Mutating a nanobody against the phage head-tail adapter protein from Cupriavidus

Target sequence: MGFDPAVFWSAFRSAGMLTTASWSGGPDFDVGFEEPETLMVEGALHVAERTIEYQTQDAPTLRRDDVVTIDGKRYRLSQTPQKQGDGFFSRAVLETAP

Starting nanobody, numbered sequentially along the chain: QVQLVESGGGLVQAGGSLRLSCAASGRIYSRKIMGWFRQAPGKERDIVAAIFWSNDVTYYADSVKGRFTISRDNAKNTVYLQMNSLKPEDTAVYYCNAGNSIFFLYQDDESWGQGTQVTVSS

Predicted structure:
């Protein structure tokens, strides 16, 4: 097997595509943080989902309703994280939290 | 919609070289990763190389390191794969694709183009 997902994830880090999430359930961990896409149509904004993607092993107990802090802002997981592919990565949908 | 068109494949003797092109059409403005995959008959499609658009960080599969080079031309929205020291094991259909996240690795079947055939004879 010539593919190593951990090595590929390191390339994301080197490319500046990861940021740090913190939470009360464990150590800080790296995430691929996607802000909602904004599209201006006739002066109106359209918003896609806010998500994080992360190595499952870095936060294996992260679950719906947990709160993560990213860049000083708090977000709540609105759904159970979904494992991706063979389960090496996970993806979660976020909403803002007070 | 972004459409990606692969070209540059062909028949080449072992030890030879080919340069593949992946030309983007449509709206590619926010794509962060582009890369090459290959699929030999009866095998799964595997990642070969990737380039991250913002700072040219690259990734290569172990089987091609030192022989293949991925590069880009931002003015043309085109990514290249320079394949040197080709081996019969490199024979495959080569595809390119693009993405913004780790989902780049897990693209749906509908996202793939026709690809470009590379055949390396001994």
């Amino acid at each position: 097997m010539g593919f190593d997902p951990a090595v590929f994830w390191s390339a994301f880090r080197s490319a500046g595509m990861l940021t740090t999430a913190s939470w009360s359930g464990g150590p800080d961990f790296d995430v691929g943080f996607e802000e909602p896409e904004t599209l201006m149509v006739e002066g109106a904004l359209h918003v896609a989902e806010r998500t994080i993607e992360y190595q499952t092993q870095d936060a294996p107990t992260l679950r719906r309703d947990d709160v993560v802090t990213i860049d000083g802002k708090r977000y709540r997981l609105s759904q159970t994280p979904q494992k991706q592919g063979d389960g090496f990565f996970s993806r979660a949908v976020l909403e803002t939290a007070p | 919609q972004v459409q990606l068109v692969e070209s540059g494949g062909g028949l080449v003797q072992a030890g030879g070289s080919l340069r593949l092109s992946c030309a983007a059409s449509g709206r590619i403005y926010s794509r962060k990763i582009m890369g090459w995959f290959r699929q030999a008959p009866g095998k799964e499609r595997d990642i070969v190389a990737a380039i991250f658009w913002s700072n040219d960080v690259t990734y290569y599969a172990d089987s091609v390191k030192g022989r293949f080079t991925i590069s880009r031309d931002n003015a043309k929205n085109t990514v290249y794969l320079q394949m040197n020291s080709l081996k019969p094991e490199d024979t495959a259909v080569y595809y390119c694709n693009a993405g913004n996240s780790i989902f780049f690795l897990y693209q749906d079947d509908e996202s793939w183009g026709q690809g470009t055939q590379v055949t390396v004879s001994s």

All structures and binding outcomes here are computed predictions, not measurements.

1. The F104A mutant, modelled with the target, was seemingly a weaker binder than the starting design. F104, in CDR3, had rested against the target's helical F8. The mutant could not be placed reliably, so its contacts were unknown, but alanine was probably too small to replace the ring.

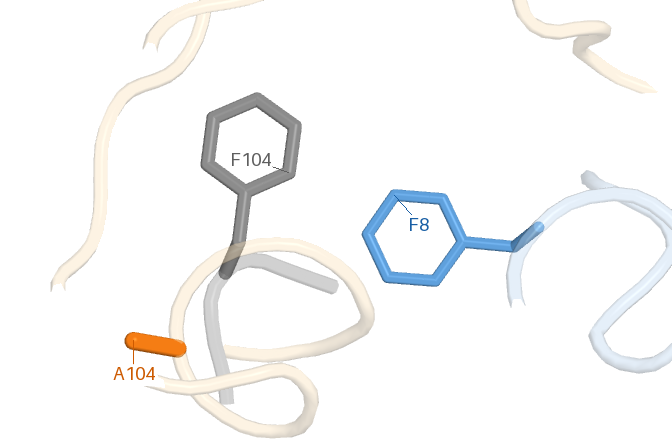
F104A near target F8, with the old side chain gray, the new one orange and target residues blue. In every panel, a dashed line is a polar contact in that particular model; only those that persist from model to model count as bonds in the text.

2. For the V57M, F103E, L105W mutant, the predicted strength of binding shrank. In CDR2, M57 kept target A11 and S14 but lost A15. In CDR3, W105 still covered target F3 and F8, while E103 gave up packing against target Q84 and R91 and lay near target E53. Repulsion between these glutamates was a plausible cost, despite a new salt bridge from nanobody K32 to target E34.

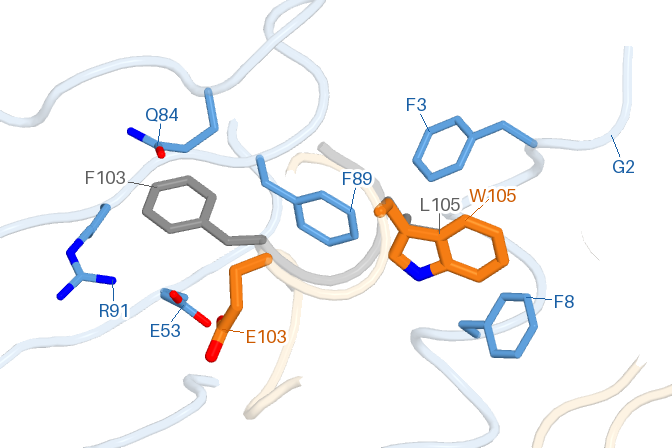
L105W and F103E, with target F3, F8, E53, Q84 and R91.

3. Owing to F103Q, the modelled complex strengthened. Where phenylalanine had packed against target Q84 and R91, glutamine hydrogen-bonded to target E53 and Q84. A neutral amide, able to donate and accept hydrogen bonds, apparently suited this polar patch. Nanobody I102 also gained target W9. This mutant became the working design.

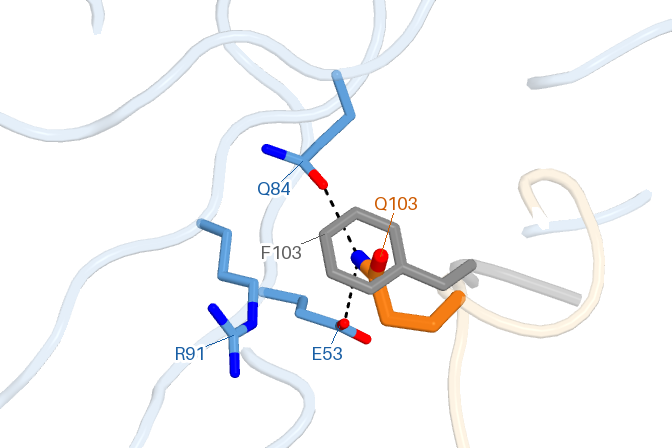
F103Q, with target E53, Q84 and R91.

4. The Y29S, S101G mutant, in its modelled complex, seemed a weaker binder than the working design. Position 29, in CDR1, made no lasting contact with either side chain. In CDR3, glycine removed the hydrogen bond from S101 to target E53, and neighbouring Q103 lost its bond to E53 too. These losses may have contributed, but neither mutation was tested alone.

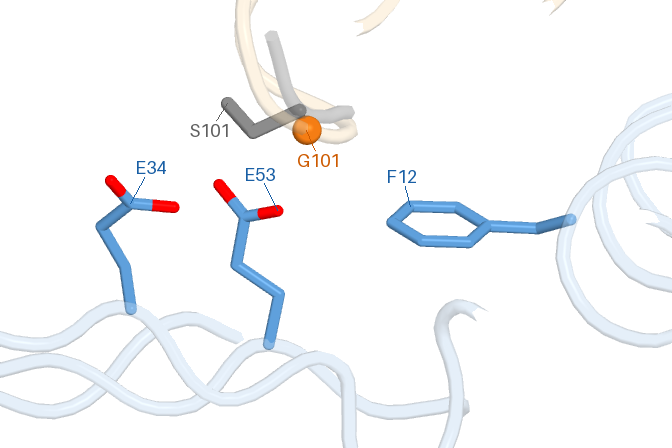
S101G, with target F12, E34 and E53.

5. For the I102V mutant, predicted binding strength fell. I102, in CDR3, lay against target F8, W9, F12, E53 and F89, with its backbone hydrogen-bonded to E53. Valine kept everything except F8, suggesting that isoleucine's extra carbon helped fill this largely aromatic site.

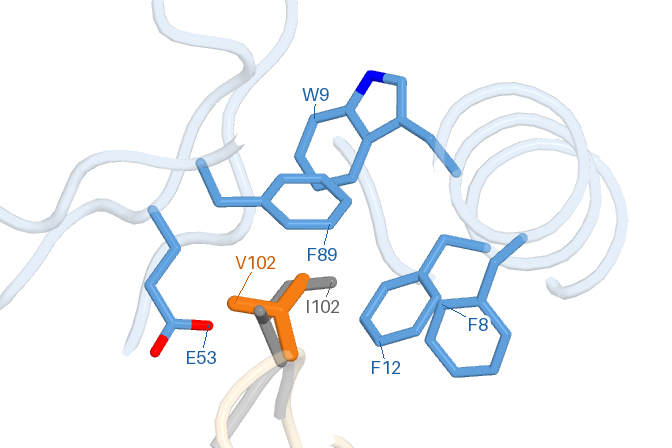
I102V, with target F8, W9, F12, E53 and F89.

6. With F52M, the modelled complex weakened. Methionine at this CDR2 position touched the same target residues as phenylalanine, namely F8, A11, F12, A15 and M17, so the contacts did not explain the result. A flat, rigid ring may have fitted the helix face better than a flexible chain.

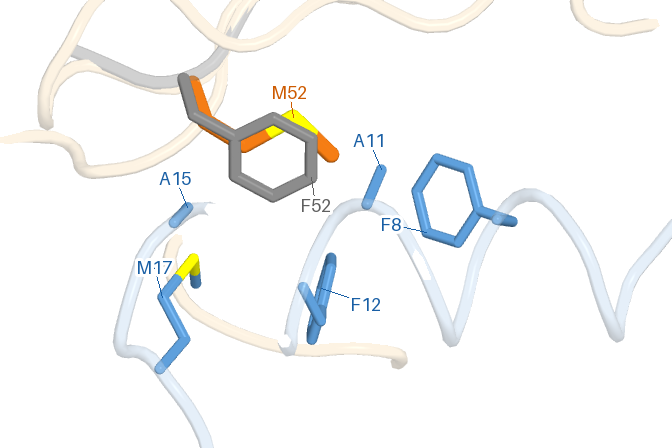
F52M, with target F8, A11, F12, A15 and M17.

7. The I33V, I102D, L105E mutant was predicted to be a much weaker binder, and no dependable arrangement of the complex emerged. I33, in CDR1, had covered target F12 and M17, L105 had covered target F3 and F8, and I102 had filled the aromatic site beside target E53. Placing carboxylates against such hydrophobic surfaces, with one near another acid, was probably costly.

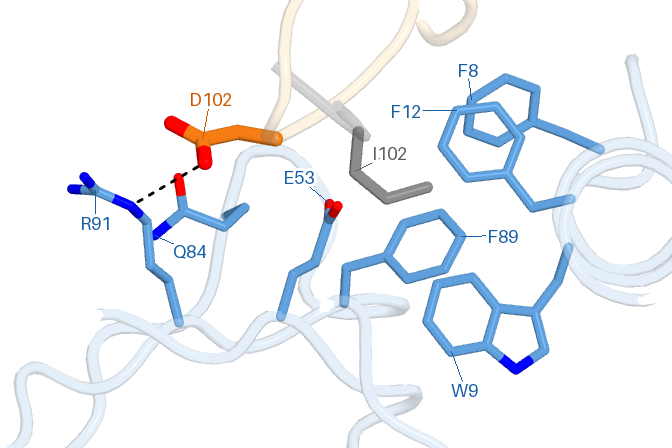
I102D, with target F8, W9, F12, E53 and F89.

8. For the A50W, N55F mutant, the computed strength of binding dropped sharply. Both positions lay in CDR2. A50 had only grazed target F8, whereas tryptophan pressed against F8 and A11. F55 traded a hydrogen bond to the target's S14 backbone for packing against A15. Meanwhile nanobody I33, F52 and V57 lost target M17, F8 and A11, respectively, so the added bulk seemed to displace existing packing.

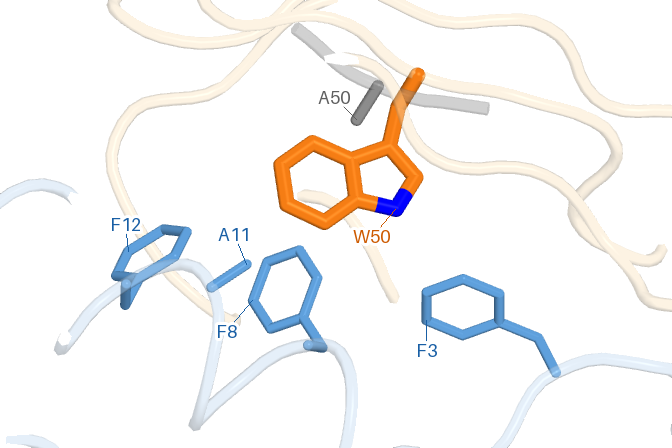
A50W, with target F3, F8, A11 and F12.

9. Owing to F52L, S54K and Y106S together, the modelled complex weakened greatly. The nanobody shifted on the target, and L52 retained only target M17. In CDR2, K54 lost serine's faint touch on target A15, and in CDR3, S106 no longer reached target Q84 and G85. Removing aromatic rings from both loops may have loosened their hold.

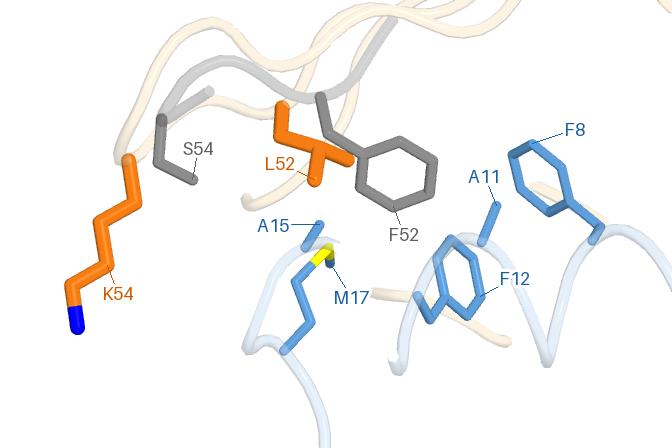
F52L and S54K, with target F8, A11, F12, A15 and M17.

10. The F52L mutant, modelled with the target, was seemingly a far weaker binder. Leucine kept target A11 and F12 but lost F8, A15 and M17, and nanobody V57 slipped off target S14 and A15. This mutation alone thus sufficed for a large predicted loss. As with methionine, hydrophobicity was apparently no substitute for the shape of the ring.

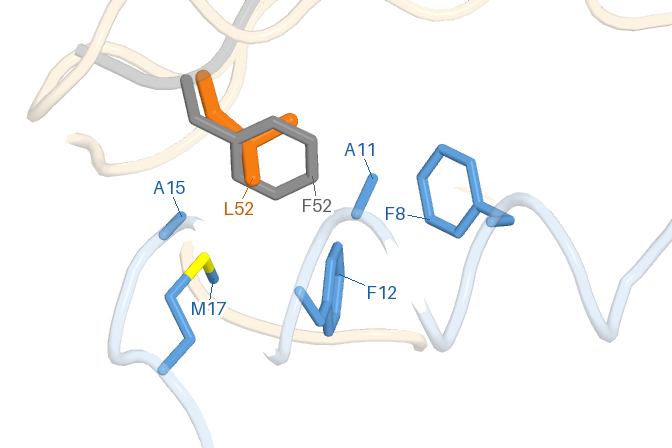
F52L, with target F8, A11, F12, A15 and M17.

11. For the N55W, Y106I mutant, predicted binding strength shrank markedly. W55 lost the hydrogen bond to the target's S14 backbone and found no stable partner. I106 kept target Q84 but not G85, and nanobody I102 lost target F8. A branched side chain may have covered the Q84 loop less well than tyrosine, though either mutation could have been responsible.

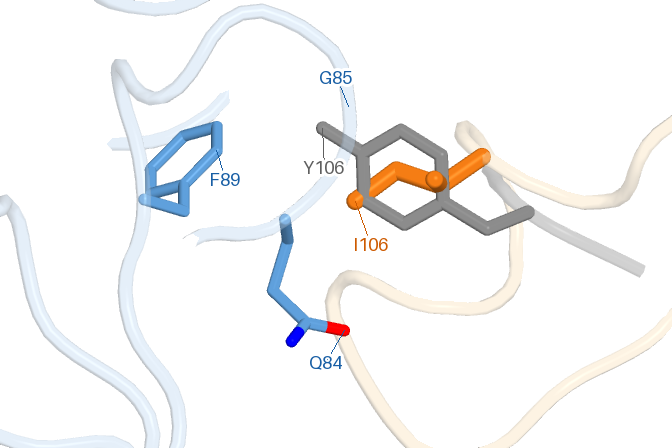
Y106I, with target Q84, G85 and F89.

12. With S101I and Q103I, the modelled complex weakened severely. I101 exchanged a hydrogen bond to target E53 for packing against target W9, F12 and M17. I103 lost the bonds to target E53 and Q84 and scarcely reached E53. The new hydrophobic contacts apparently could not repay stripping polar partners from that glutamate.

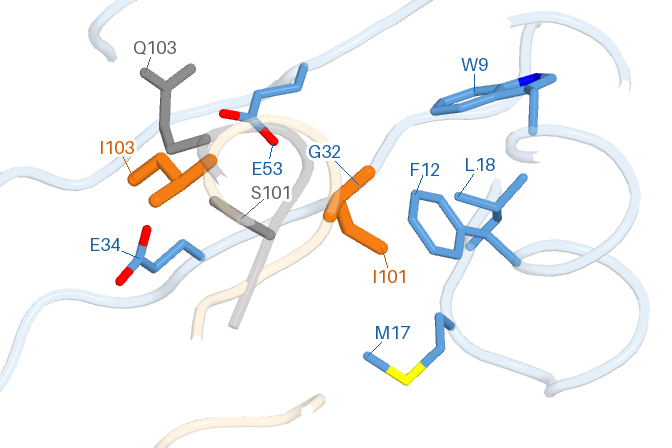
S101I and Q103I, with target W9, F12, M17 and E53.

13. The M34V, S54K mutant, in its modelled complex, seemed about as good a binder as the working design. Position 34, in CDR1, had no consistent target contact before or after, and lysine gave up only serine's marginal contact with target A15. Little changed at the interface, and the mutations were not kept.

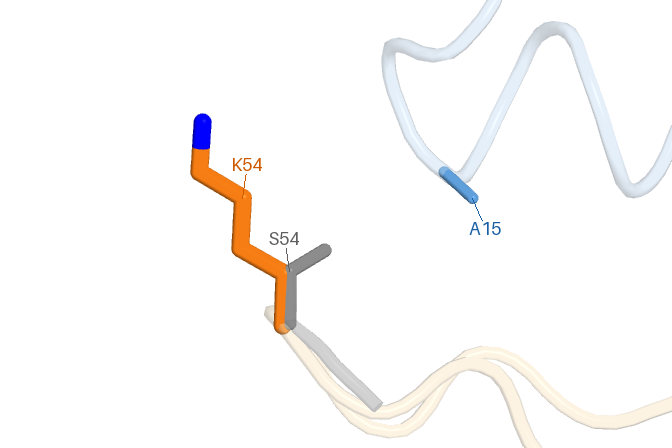
S54K, with target A15.

14. For the S54K, F104L mutant, the predicted strength of binding grew. K54 again had no settled partner, and L104 only brushed target F8, against which phenylalanine had packed. Nanobody N55 gained target A15 while F52 lost target F8, leaving the improvement unexplained. Since S54K had appeared in the neutral mutant 13, F104L was the likelier cause, perhaps because leucine retained bulk that alanine lacked. Both mutations entered the working design.

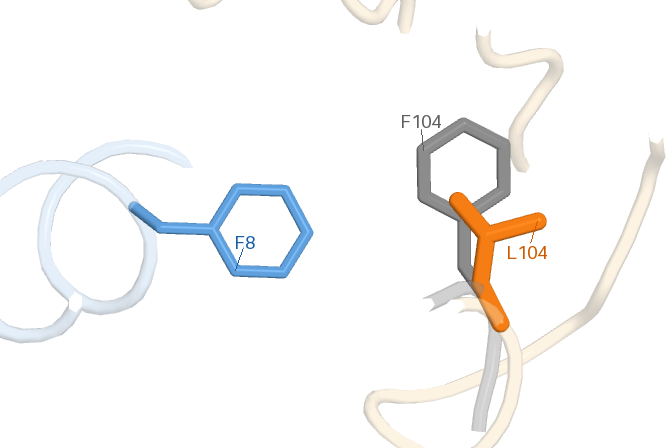
F104L, with target F8.

15. Owing to the combination of N55A, S101G and D108P, the modelled complex strengthened. A55 gave up contact with target S14 and A15, G101 lost the hydrogen bond to target E53, and position 108, in CDR3, remained without a steady partner. However, nanobody Q103 gained a backbone hydrogen bond to target E53 and packing against R91. Glycine and proline may have reshaped CDR3, but S101G had also appeared in mutant 4, so any benefit seemed to depend on context. All three were carried forward.

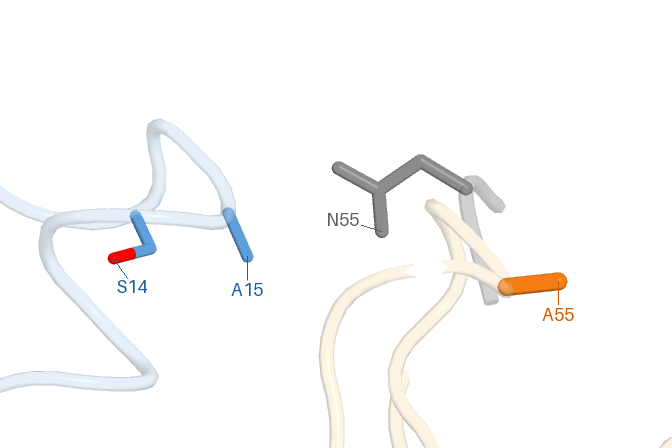
N55A, with target S14 and A15.

16. The V57I, Y59Q, Y106W mutant, modelled with the target, was seemingly a much weaker binder. In CDR2, I57 kept target A15 but lost A11 and S14. Q59 kept target F3 but lost V7, F8 and tyrosine's hydrogen bond to the D4 backbone. Nanobody D62 also lost its backbone bond to target G2. Since W106 preserved the contacts with target Q84 and G85, the damage probably lay along the target's N-terminal segment and helix.

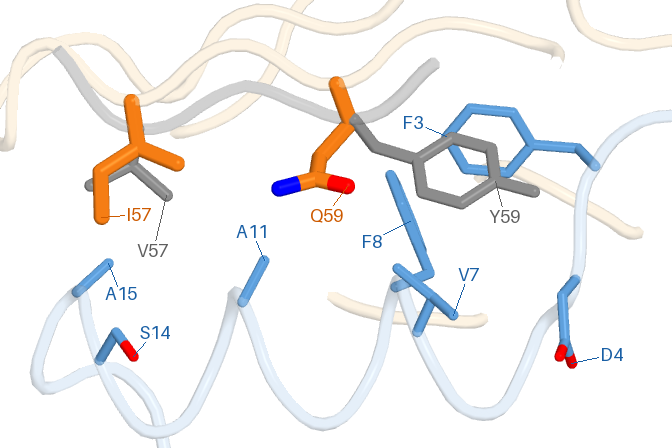
Y59Q and V57I, with target F3, D4, V7, F8, A11, S14 and A15.

The best design overall was mutant 15, carrying S54K, N55A, S101G, F103Q, F104L and D108P. It had a confidently modelled interface and was predicted to bind far better than the starting nanobody.

Final sequence: QVQLVESGGGLVQAGGSLRLSCAASGRIYSRKIMGWFRQAPGKERDIVAAIFWKADVTYYADSVKGRFTISRDNAKNTVYLQMNSLKPEDTAVYYCNAGNGIQLLYQPDESWGQGTQVTVSS

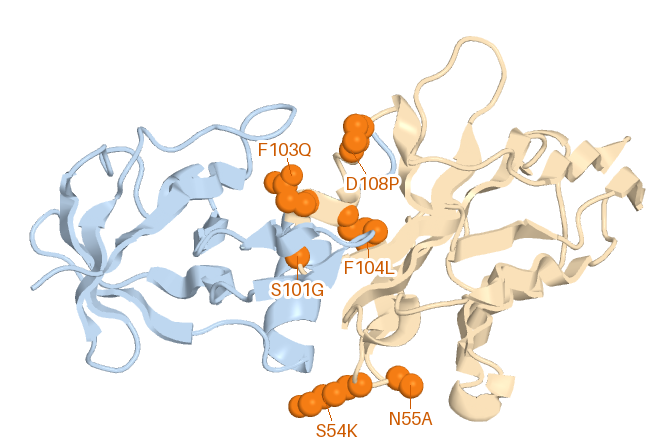
The whole final complex, with the target pale blue, the nanobody pale orange and side chains that differ from the start as orange spheres.

The predictions favored close hydrophobic coverage of target F3, F8, W9, F12 and M17. On the nanobody, this meant phenylalanine at 52 and isoleucine at 102, both supported by single mutations, along with I33, I47, V57, Y59 and L105. Y59 and framework D62 also hydrogen-bonded to the target's N-terminal backbone. At the polar patch of target E53, Q84 and R91, the predictions favored neutral glutamine at nanobody position 103, backbone hydrogen bonds from 102 and 103 to E53, and Y106 against the Q84 loop. Leucine served at 104, and position 54 tolerated lysine.

The predictions disfavored replacing the ring at 52, shortening I102 or reducing 104 to alanine. On the less direct evidence of combined mutations, they also argued against acids near target E53 or the aromatic surface, large rings at 50 and 55, isoleucines at 101 and 103, and giving up the tyrosine at 59.